# Nanobody design against cell division protein BolA

The target was cell division protein BolA from Gammaproteobacteria.

Target sequence: MAISTEQITTIIAAELSDAEIEVSGADGKYQIKVIADIFADLNSVKRQQTIYRIINEHISSGAIHAVSMSLFTKEEHAQTK

Starting nanobody, numbered sequentially rather than by an antibody scheme: EVQLVESGGGLVQPGGSLRLSCAASGFTFSNYAMAWFRQAPGKEREGVSGIATLFGRTYYADSVKGRFTISSDNAKNTVYLQMNSLRPEDTAVYYCARFNFTLVRTPEPDLVAYWGKGTLVTVSS

This is the structural model for those sequences.
Amino acid sequence: MAISTEQITTIIAAELSDAEIEVSGADGKYQIKVIADIFADLNSVKRQQTIYRIINEHISSGAIHAVSMSLFTKEEHAQTK
Amino acid sequence: EVQLVESGGGLVQPGGSLRLSCAASGFTFSNYAMAWFRQAPGKEREGVSGIATLFGRTYYADSVKGRFTISSDNAKNTVYLQMNSLRPEDTAVYYCARFNFTLVRTPEPDLVAYWGKGTLVTVSS
Repeated sequence: MAISTEQITTIIAAELSDAEIEVSGADGKYQIKVIADIFADLNSVKRQQTIYRIINEHISSGAIHAVSMSLFTKEEHAQTK
Repeated sequence: EVQLVESGGGLVQPGGSLRLSCAASGFTFSNYAMAWFRQAPGKEREGVSGIATLFGRTYYADSVKGRFTISSDNAKNTVYLQMNSLRPEDTAVYYCARFNFTLVRTPEPDLVAYWGKGTLVTVSS
């Protein structure tokens, strides 16, 4: 069963306080953007591991079929604009 | 520019082994899931094995489970396919593929963003 972008946002927000979360996509294929200062001490792999741990249950069930991740600190995100 | 360069194909007897390599460049390797596909003459291109380079989460088609092993060396931006106990029905052009996703549960051809040129594997007496 597909999972909504709002459900994914809620799941991540429950684990990451003060994160800005943007989720887009449909039909099991999603793009997840998270802006959070907890990433400041994490390399790219560890940032992805953080999000993967949160959503793994839904990947295993098949609710999430494919996902891309864009994971920034607030400072890094400001530099992309 | 994204580049995927396969190597390691060739002619091998049934029961033999080959190791395919896919050297990747032009992108941040750990951001993208990758896979091996194959296409035999007259058949559709099919997913053989996939890997989320992040965690080493792997996928294998039922036809190759227990015989093929996918792996990655993230320091070298390279994905490997170790093929053991090869059979004539494994004869195909093998393609390295990159998805535009960090993780893909099951490799499907319509999800592929970039294909390599392919390397021919022939299993014959």

All structures and outcomes here were computed from models of the binding interface, and none was measured.

## Step 1: F101M/L103I

The CDR3 swaps F101M/L103I were predicted to weaken binding, so the starting design remained the baseline. Phe101 had rested against target Lys29, Ala66 and Val67, whereas methionine no longer reached Lys29. Ile103 kept leucine's contacts and added packing with target Val67. The flat ring may have covered the lysine's hydrocarbon stem better than a flexible chain could, although neither swap was tested alone.

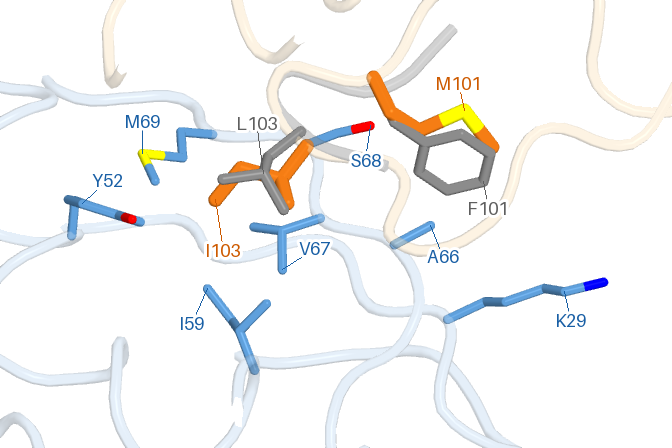
F101M/L103I, with old side chains in gray, new ones in orange and target residues, including Lys29, Tyr52 and Val67, in blue. In every panel, a dashed line is a polar contact in that particular model; only those that persist from model to model count as bonds in the text.

## Step 2: S30A/F101L

Predicted affinity decreased sharply with S30A/F101L, and the pair was dropped. Ser30 in CDR1 had only grazed target Gln48, while Phe101 had covered target Lys29, Ala66 and Val67. The variant could not be placed reliably on the target, leaving no new contacts to interpret.

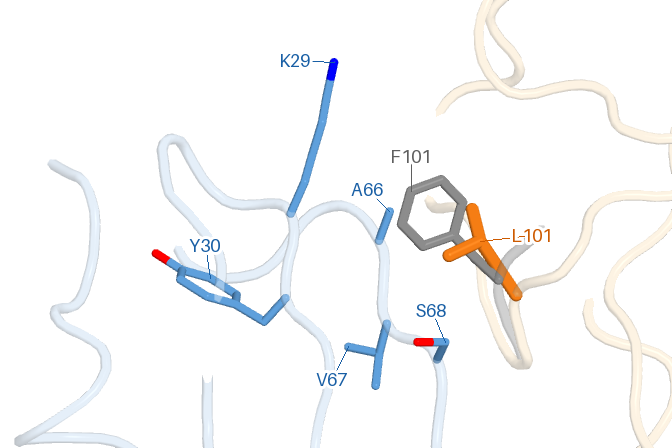
F101L near target Lys29, Ala66 and Val67.

## Step 3: N31D/F101L

N31D/F101L was expected to hurt greatly and was discarded. Asn31 in CDR1 had sat at the fringe of target Ser44 and Gln48. Again, no dependable binding geometry emerged. Because this step and the previous one shared F101L, replacing the ring was a likelier cause than either peripheral swap.

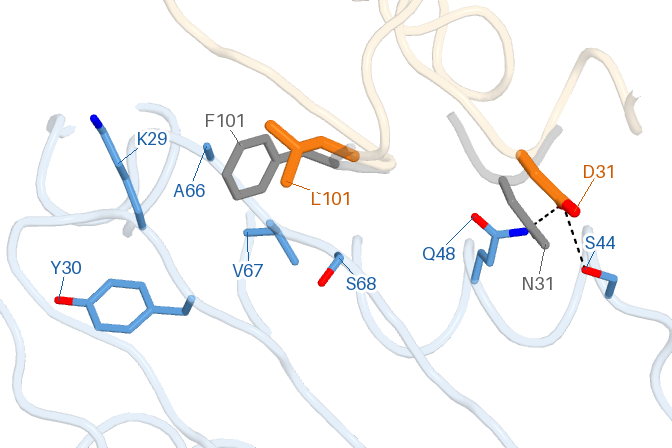
N31D/F101L with target Lys29, Ser44, Gln48 and Val67.

## Step 4: R57I/T102S

The predicted effect of R57I/T102S was neutral, and the baseline stood. In CDR2, Ile57 leaned on target Tyr52, which arginine had only brushed. Ser102 retained threonine's main-chain hydrogen bond with target Val67, while the side-chain bond moved from the backbone of target Met69 to that of Val67. The small hydroxyl side chains appeared roughly interchangeable here.

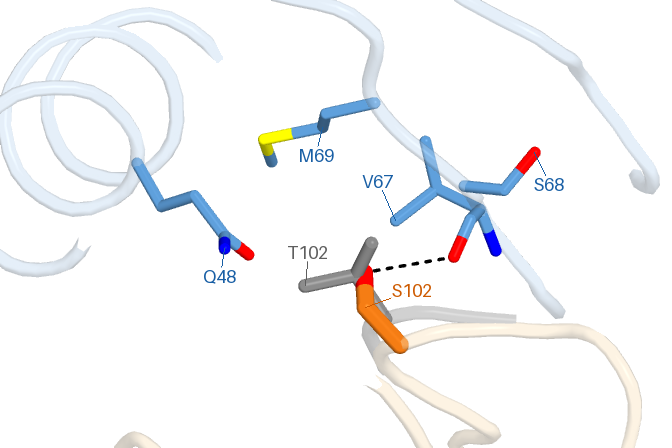
T102S beside target Gln48, Val67, Ser68 and Met69.

## Step 5: L103M/E108S

L103M/E108S left predicted affinity essentially unchanged and was not adopted. Like leucine, Met103 lay against target Tyr52 and Ile59 and bonded to the Val67 backbone; it also packed against that valine. This nonpolar patch seemed to accept more than one hydrophobic shape. CDR3 position 108 had no lasting target contact with either side chain.

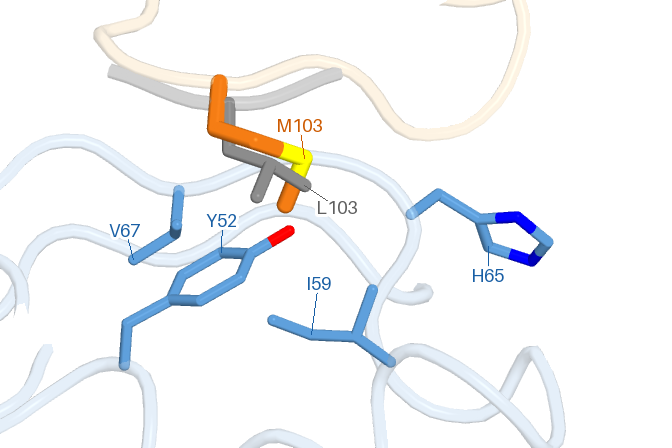
L103M among target Tyr52, Ile59, His65 and Val67.

## Step 6: F55W/R57D

For F55W/R57D in CDR2, the predicted effect was negative, and neither swap was kept. Trp55 preserved phenylalanine's contacts with target Gln49 and Tyr52 and extended to Gln48. Asp57 replaced arginine's glancing contact with that tyrosine by a hydrogen bond. These added contacts did not explain the decline.

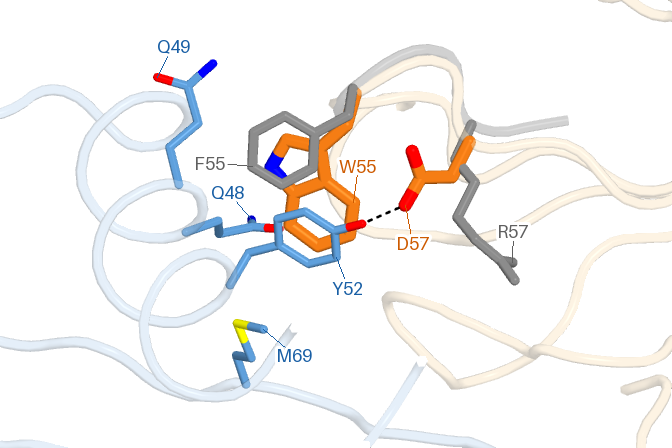
F55W/R57D next to target Gln48, Gln49 and Tyr52.

## Step 7: L54Q/T102M

L54Q/T102M was predicted to strengthen binding, and both swaps entered the baseline. In CDR2, Gln54 kept leucine's packing against target Val45 and Gln48 and added a hydrogen bond to Gln48. Met102 gave up threonine's bond to the target Met69 backbone but settled against Gln48 and Met69, retaining the main-chain bond with Val67 and gaining one to Ser68.

Elsewhere, binder Phe55 reached target Met69, and binder Arg57 engaged target Ile59 and Ser60. The amide at 54, the longer nonpolar chain at 102, or both may have improved the fit.

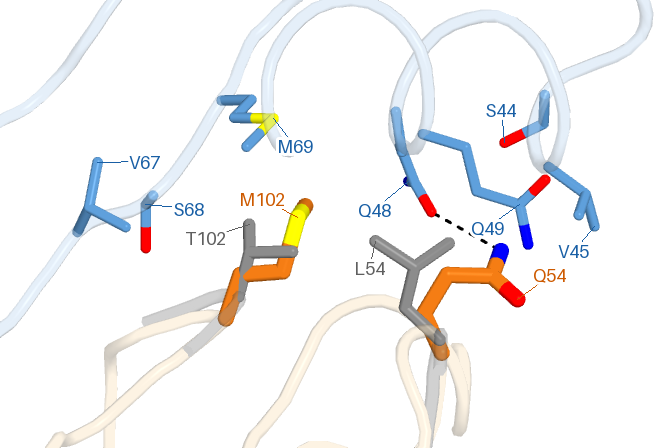
L54Q/T102M with target Val45, Gln48, Val67 and Met69.

## Step 8: F101G/V104W

F101G/V104W in CDR3 brought a large decrease in predicted affinity and was rejected. Gly101 lost the ring's contacts with target Lys29, Ala66 and Val67. Trp104 found no stable partner where valine had skimmed target His65 and Ala66, and the nanobody adopted a different pose. Removing an anchor, adding bulk nearby, or both could have unseated the loop.

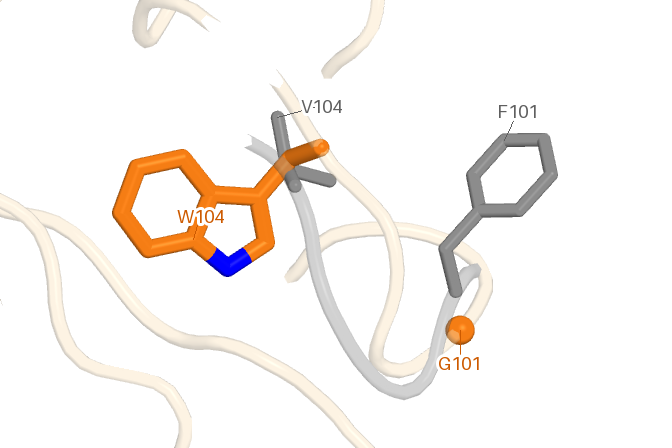
F101G/V104W, with the old binder overlaid on the new pose and no target residue near enough to draw.

## Step 9: R57Y/R105N

R57Y/R105N was expected neither to help nor to hurt, so the baseline kept both arginines. Tyr57 lost arginine's hydrogen bonds to target Tyr52, Asn56 and Ser60. In CDR3, the shorter Asn105 still bonded to the backbones of target Ile59 and His65 but no longer reached Ser60 or Gly62. The contacts did not explain why so much could be lost at no evident cost.

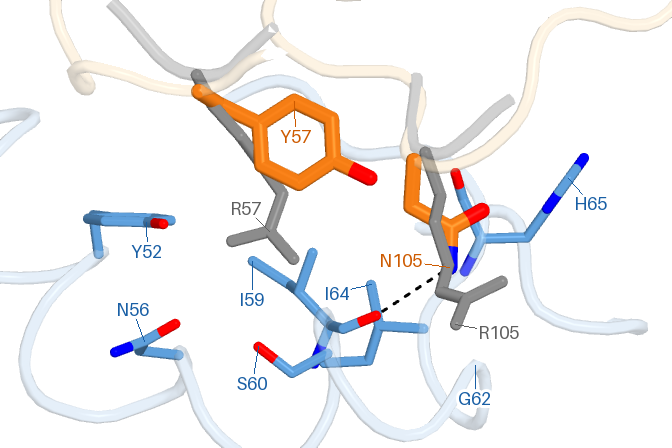
R57Y/R105N around target Tyr52, Ile59, Ser60 and His65.

## Step 10: F101W/R105Y

Binding was predicted to weaken with F101W/R105Y, which was set aside. Trp101 covered phenylalanine's site and spread onto target Tyr30 and Gln31. Tyr105 retained arginine's packing and its main-chain bond with target His65, but lost the bonds to the Ile59 and Ser60 backbones. That loss, or a poorer fit of either bulky ring, may have outweighed the broader contact.

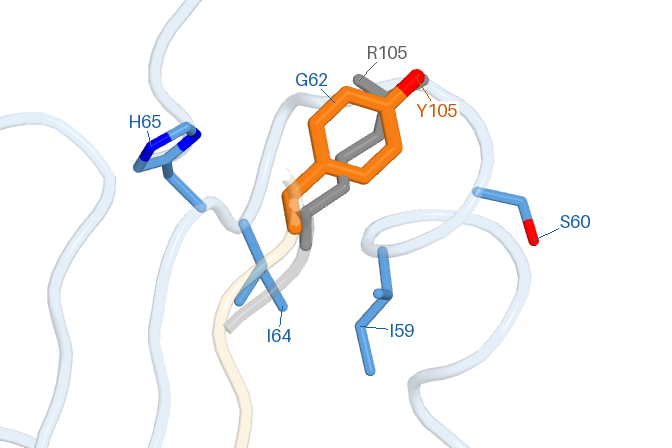
R105Y beside target Ile59, Ser60, Gly62 and His65.

## Step 11: N31L/L103I

Predicted affinity held steady with N31L/L103I, and the baseline did not change. Leu31, like asparagine, made only marginal contact with target Gln48. Ile103 matched leucine against target Tyr52, Ile59 and Val67, backbone bond included, as might be expected of similarly sized hydrophobic residues. Binder Phe55 lost contact with target Met69 without an apparent penalty.

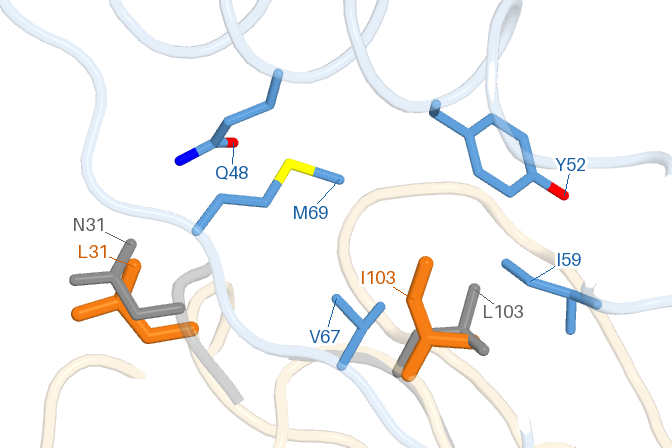
N31L/L103I with target Gln48, Tyr52, Ile59 and Val67.

## Step 12: Q54L/R57I

The predicted effect of Q54L/R57I was strongly negative, and it was dropped. Leu54 stayed against target Val45 and Gln48 but could not supply glutamine's hydrogen bond. Ile57 traded arginine's bonds to target Tyr52, Asn56 and Ser60, and its Ile59 contact, for packing against Tyr52 alone. Polar groups may suit this helical face better, but the same bonds disappeared harmlessly in step 9, so their loss was an incomplete explanation.

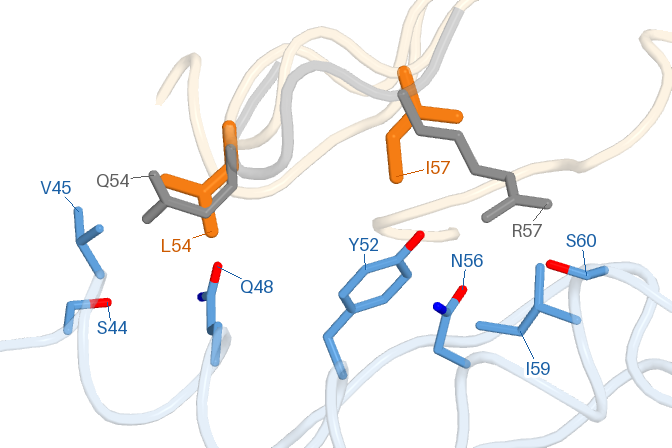
Q54L/R57I along target Val45, Gln48, Tyr52, Asn56 and Ser60.

## Step 13: N100R/F101L

N100R/F101L was predicted to weaken binding substantially and was not retained. CDR3 position 100 remained in faint contact with target Ser68. Leu101 touched target Val67 and Ser68 but left Lys29 and Ala66, which phenylalanine had covered. Together with steps 2 and 3, this suggested that branched leucine was a poor substitute for the flat ring.

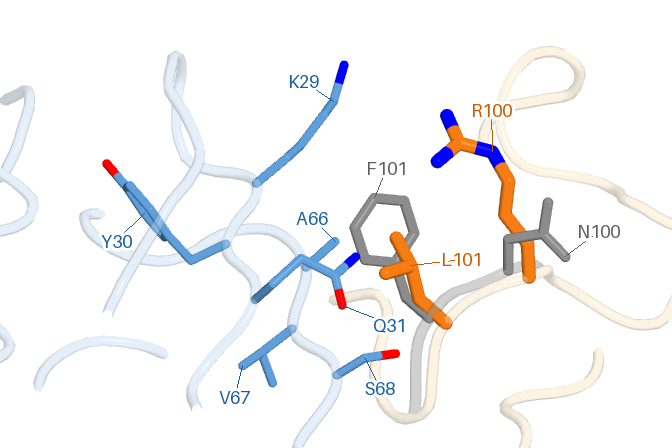
N100R/F101L near target Lys29, Ala66, Val67 and Ser68.

## Step 14: F101I/V104P

F101I/V104P was expected to hurt, leaving the baseline in place. The pose changed: Ile101 held none of the ring's contacts with target Lys29, Ala66 and Val67, and Pro104 lost valine's light touch on target His65 and Ala66. Besides the missing ring, proline's constrained backbone may have disturbed the neighboring stretch of CDR3 that paired with the target strand.

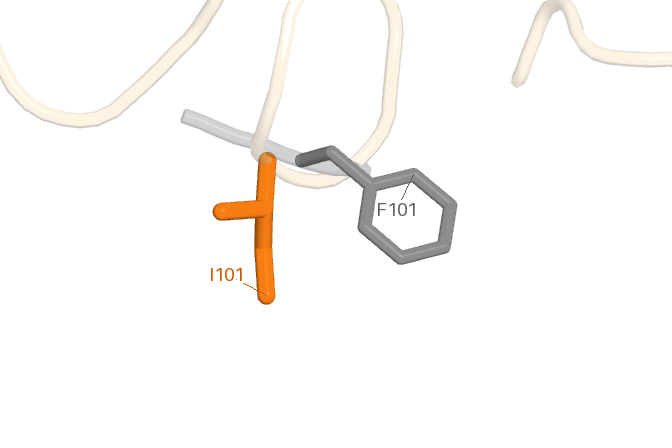
F101I, with the old binder superimposed on the new pose and no target residue within drawing distance.

## Step 15: Q54R/F55Y

With Q54R/F55Y, predicted affinity decreased steeply, and both swaps were discarded. Arg54 kept glutamine's partners and added a hydrogen bond to target Ser44. Tyr55 held target Gln49 and Tyr52 but lost Gln48 and Met69, while binder Arg57 lost its bond to target Ser60. The longer charged chain or the added hydroxyl may have changed how CDR2 sat against the helices.

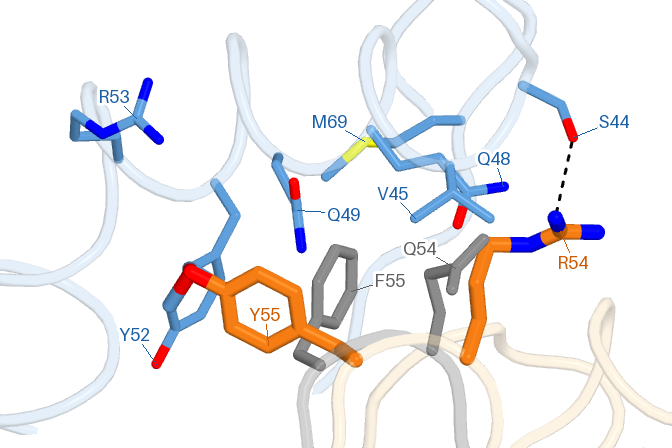
Q54R/F55Y facing target Ser44, Gln48, Gln49 and Tyr52.

## Step 16: F55L/L103S

F55L/L103S had a large negative predicted effect and was rejected. Leu55 kept target Gln48 and Tyr52 but lost Gln49 and Met69. Ser103 preserved the main-chain bond with target Val67 but none of leucine's packing against Tyr52, Ile59 and Val67. The pose shifted, and binder Arg57 let go of target Asn56, Ile59 and Ser60. Hydrophobic bulk around the target tyrosine probably helped position both loops.

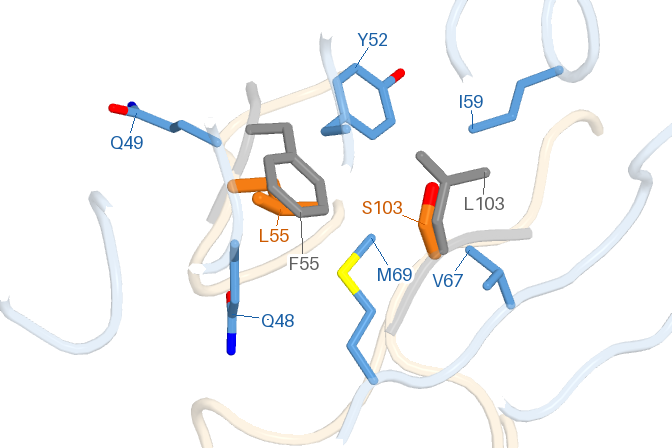
F55L/L103S around target Gln49, Tyr52, Ile59 and Val67.

## Step 17: F101Y/L103I

Predicted affinity increased with F101Y/L103I, and the pair joined the baseline. Tyr101 occupied phenylalanine's place against target Lys29, Ala66 and Val67, and Ile103 reproduced leucine's contacts. Binder Phe55 lost target Met69, so the contacts offered no clear reason for the gain. L103I had been part of a neutral pair in step 11, which hinted at a contribution from tyrosine without isolating it.

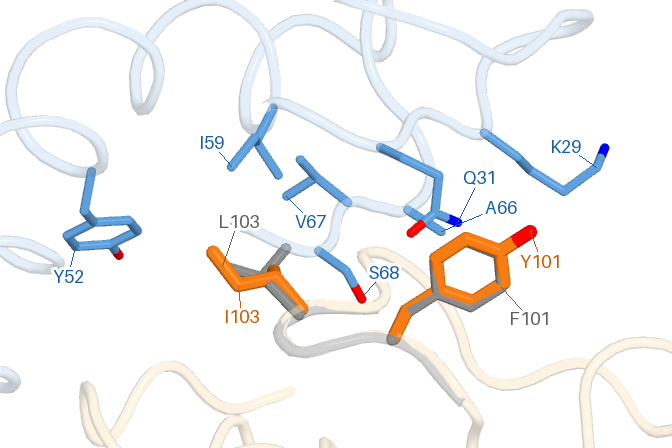
F101Y/L103I with target Lys29, Tyr52, Ile59, Ala66 and Val67.

## Step 18: F55R/R57K

F55R/R57K was expected to hurt severely and was not carried forward. Arg55 remained against target Gln49 and Tyr52 but lost Gln48. Of arginine's partners, Lys57 kept only target Tyr52. The backbone bonds from binder Asn100 and Met102 to target Ser68 also disappeared. Placing a charge at the ring's packing site, or losing arginine's broad hydrogen-bonding head at 57, may have loosened the fit beyond CDR2.

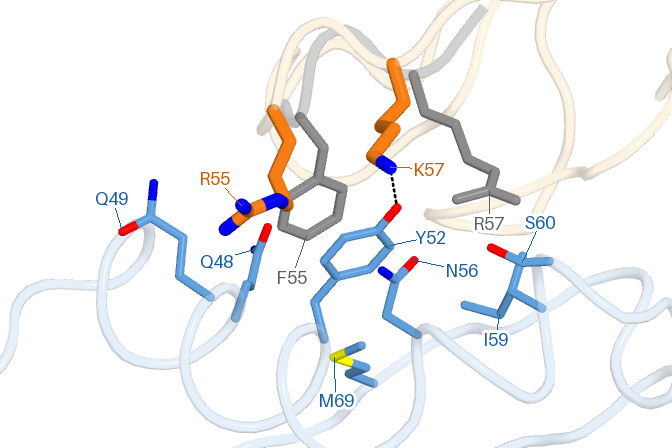
F55R/R57K beside target Gln48, Tyr52, Asn56 and Ser60.

## Final design

The best design came from step 17 and carried L54Q/F101Y/T102M/L103I. Its interface was modelled with confidence, and its predicted binding was far stronger than that of the starting nanobody.

Final sequence: EVQLVESGGGLVQPGGSLRLSCAASGFTFSNYAMAWFRQAPGKEREGVSGIATQFGRTYYADSVKGRFTISSDNAKNTVYLQMNSLRPEDTAVYYCARFNYMIVRTPEPDLVAYWGKGTLVTVSS

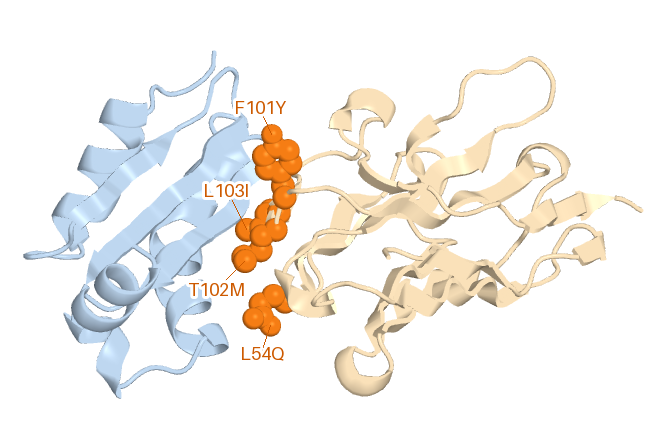
The final complex, with the target in pale blue, the binder in pale orange and side chains that differ from the start as orange spheres.

## What BolA wants from a binder

The predictions favored a CDR3 whose backbone hydrogen-bonded along target His65, Val67 and Ser68, with side chains anchoring it on either side. At binder position 101, they preferred tyrosine or phenylalanine over target Lys29, Ala66 and Val67. Position 103 accepted leucine, isoleucine or methionine against target Tyr52 and Ile59. Methionine at 102 reached target Gln48 and Met69, although its predicted benefit was never separated from that of Gln54. Binder Arg105 bonded to the target backbone at Ile59 and Ser60, and asparagine was tolerated there in one pairing.

Against the target's helices, the favored CDR2 combined a neutral hydrogen-bonding glutamine at 54, a nonpolar phenylalanine at 55 and a long, polar arginine at 57, though 57 accepted other residues in some pairings.

The predictions argued against nonaromatic residues at 101, a small polar residue at 103, replacing Phe55, and making 54 and 57 both aliphatic once Met102 was present. Tryptophan at 55 or 101 touched more of the target, yet appeared only in designs with lower predicted affinity. Because every swap came paired with another, the best-supported preferences were the recurring ones: phenylalanine at 55 and a single aromatic ring at 101.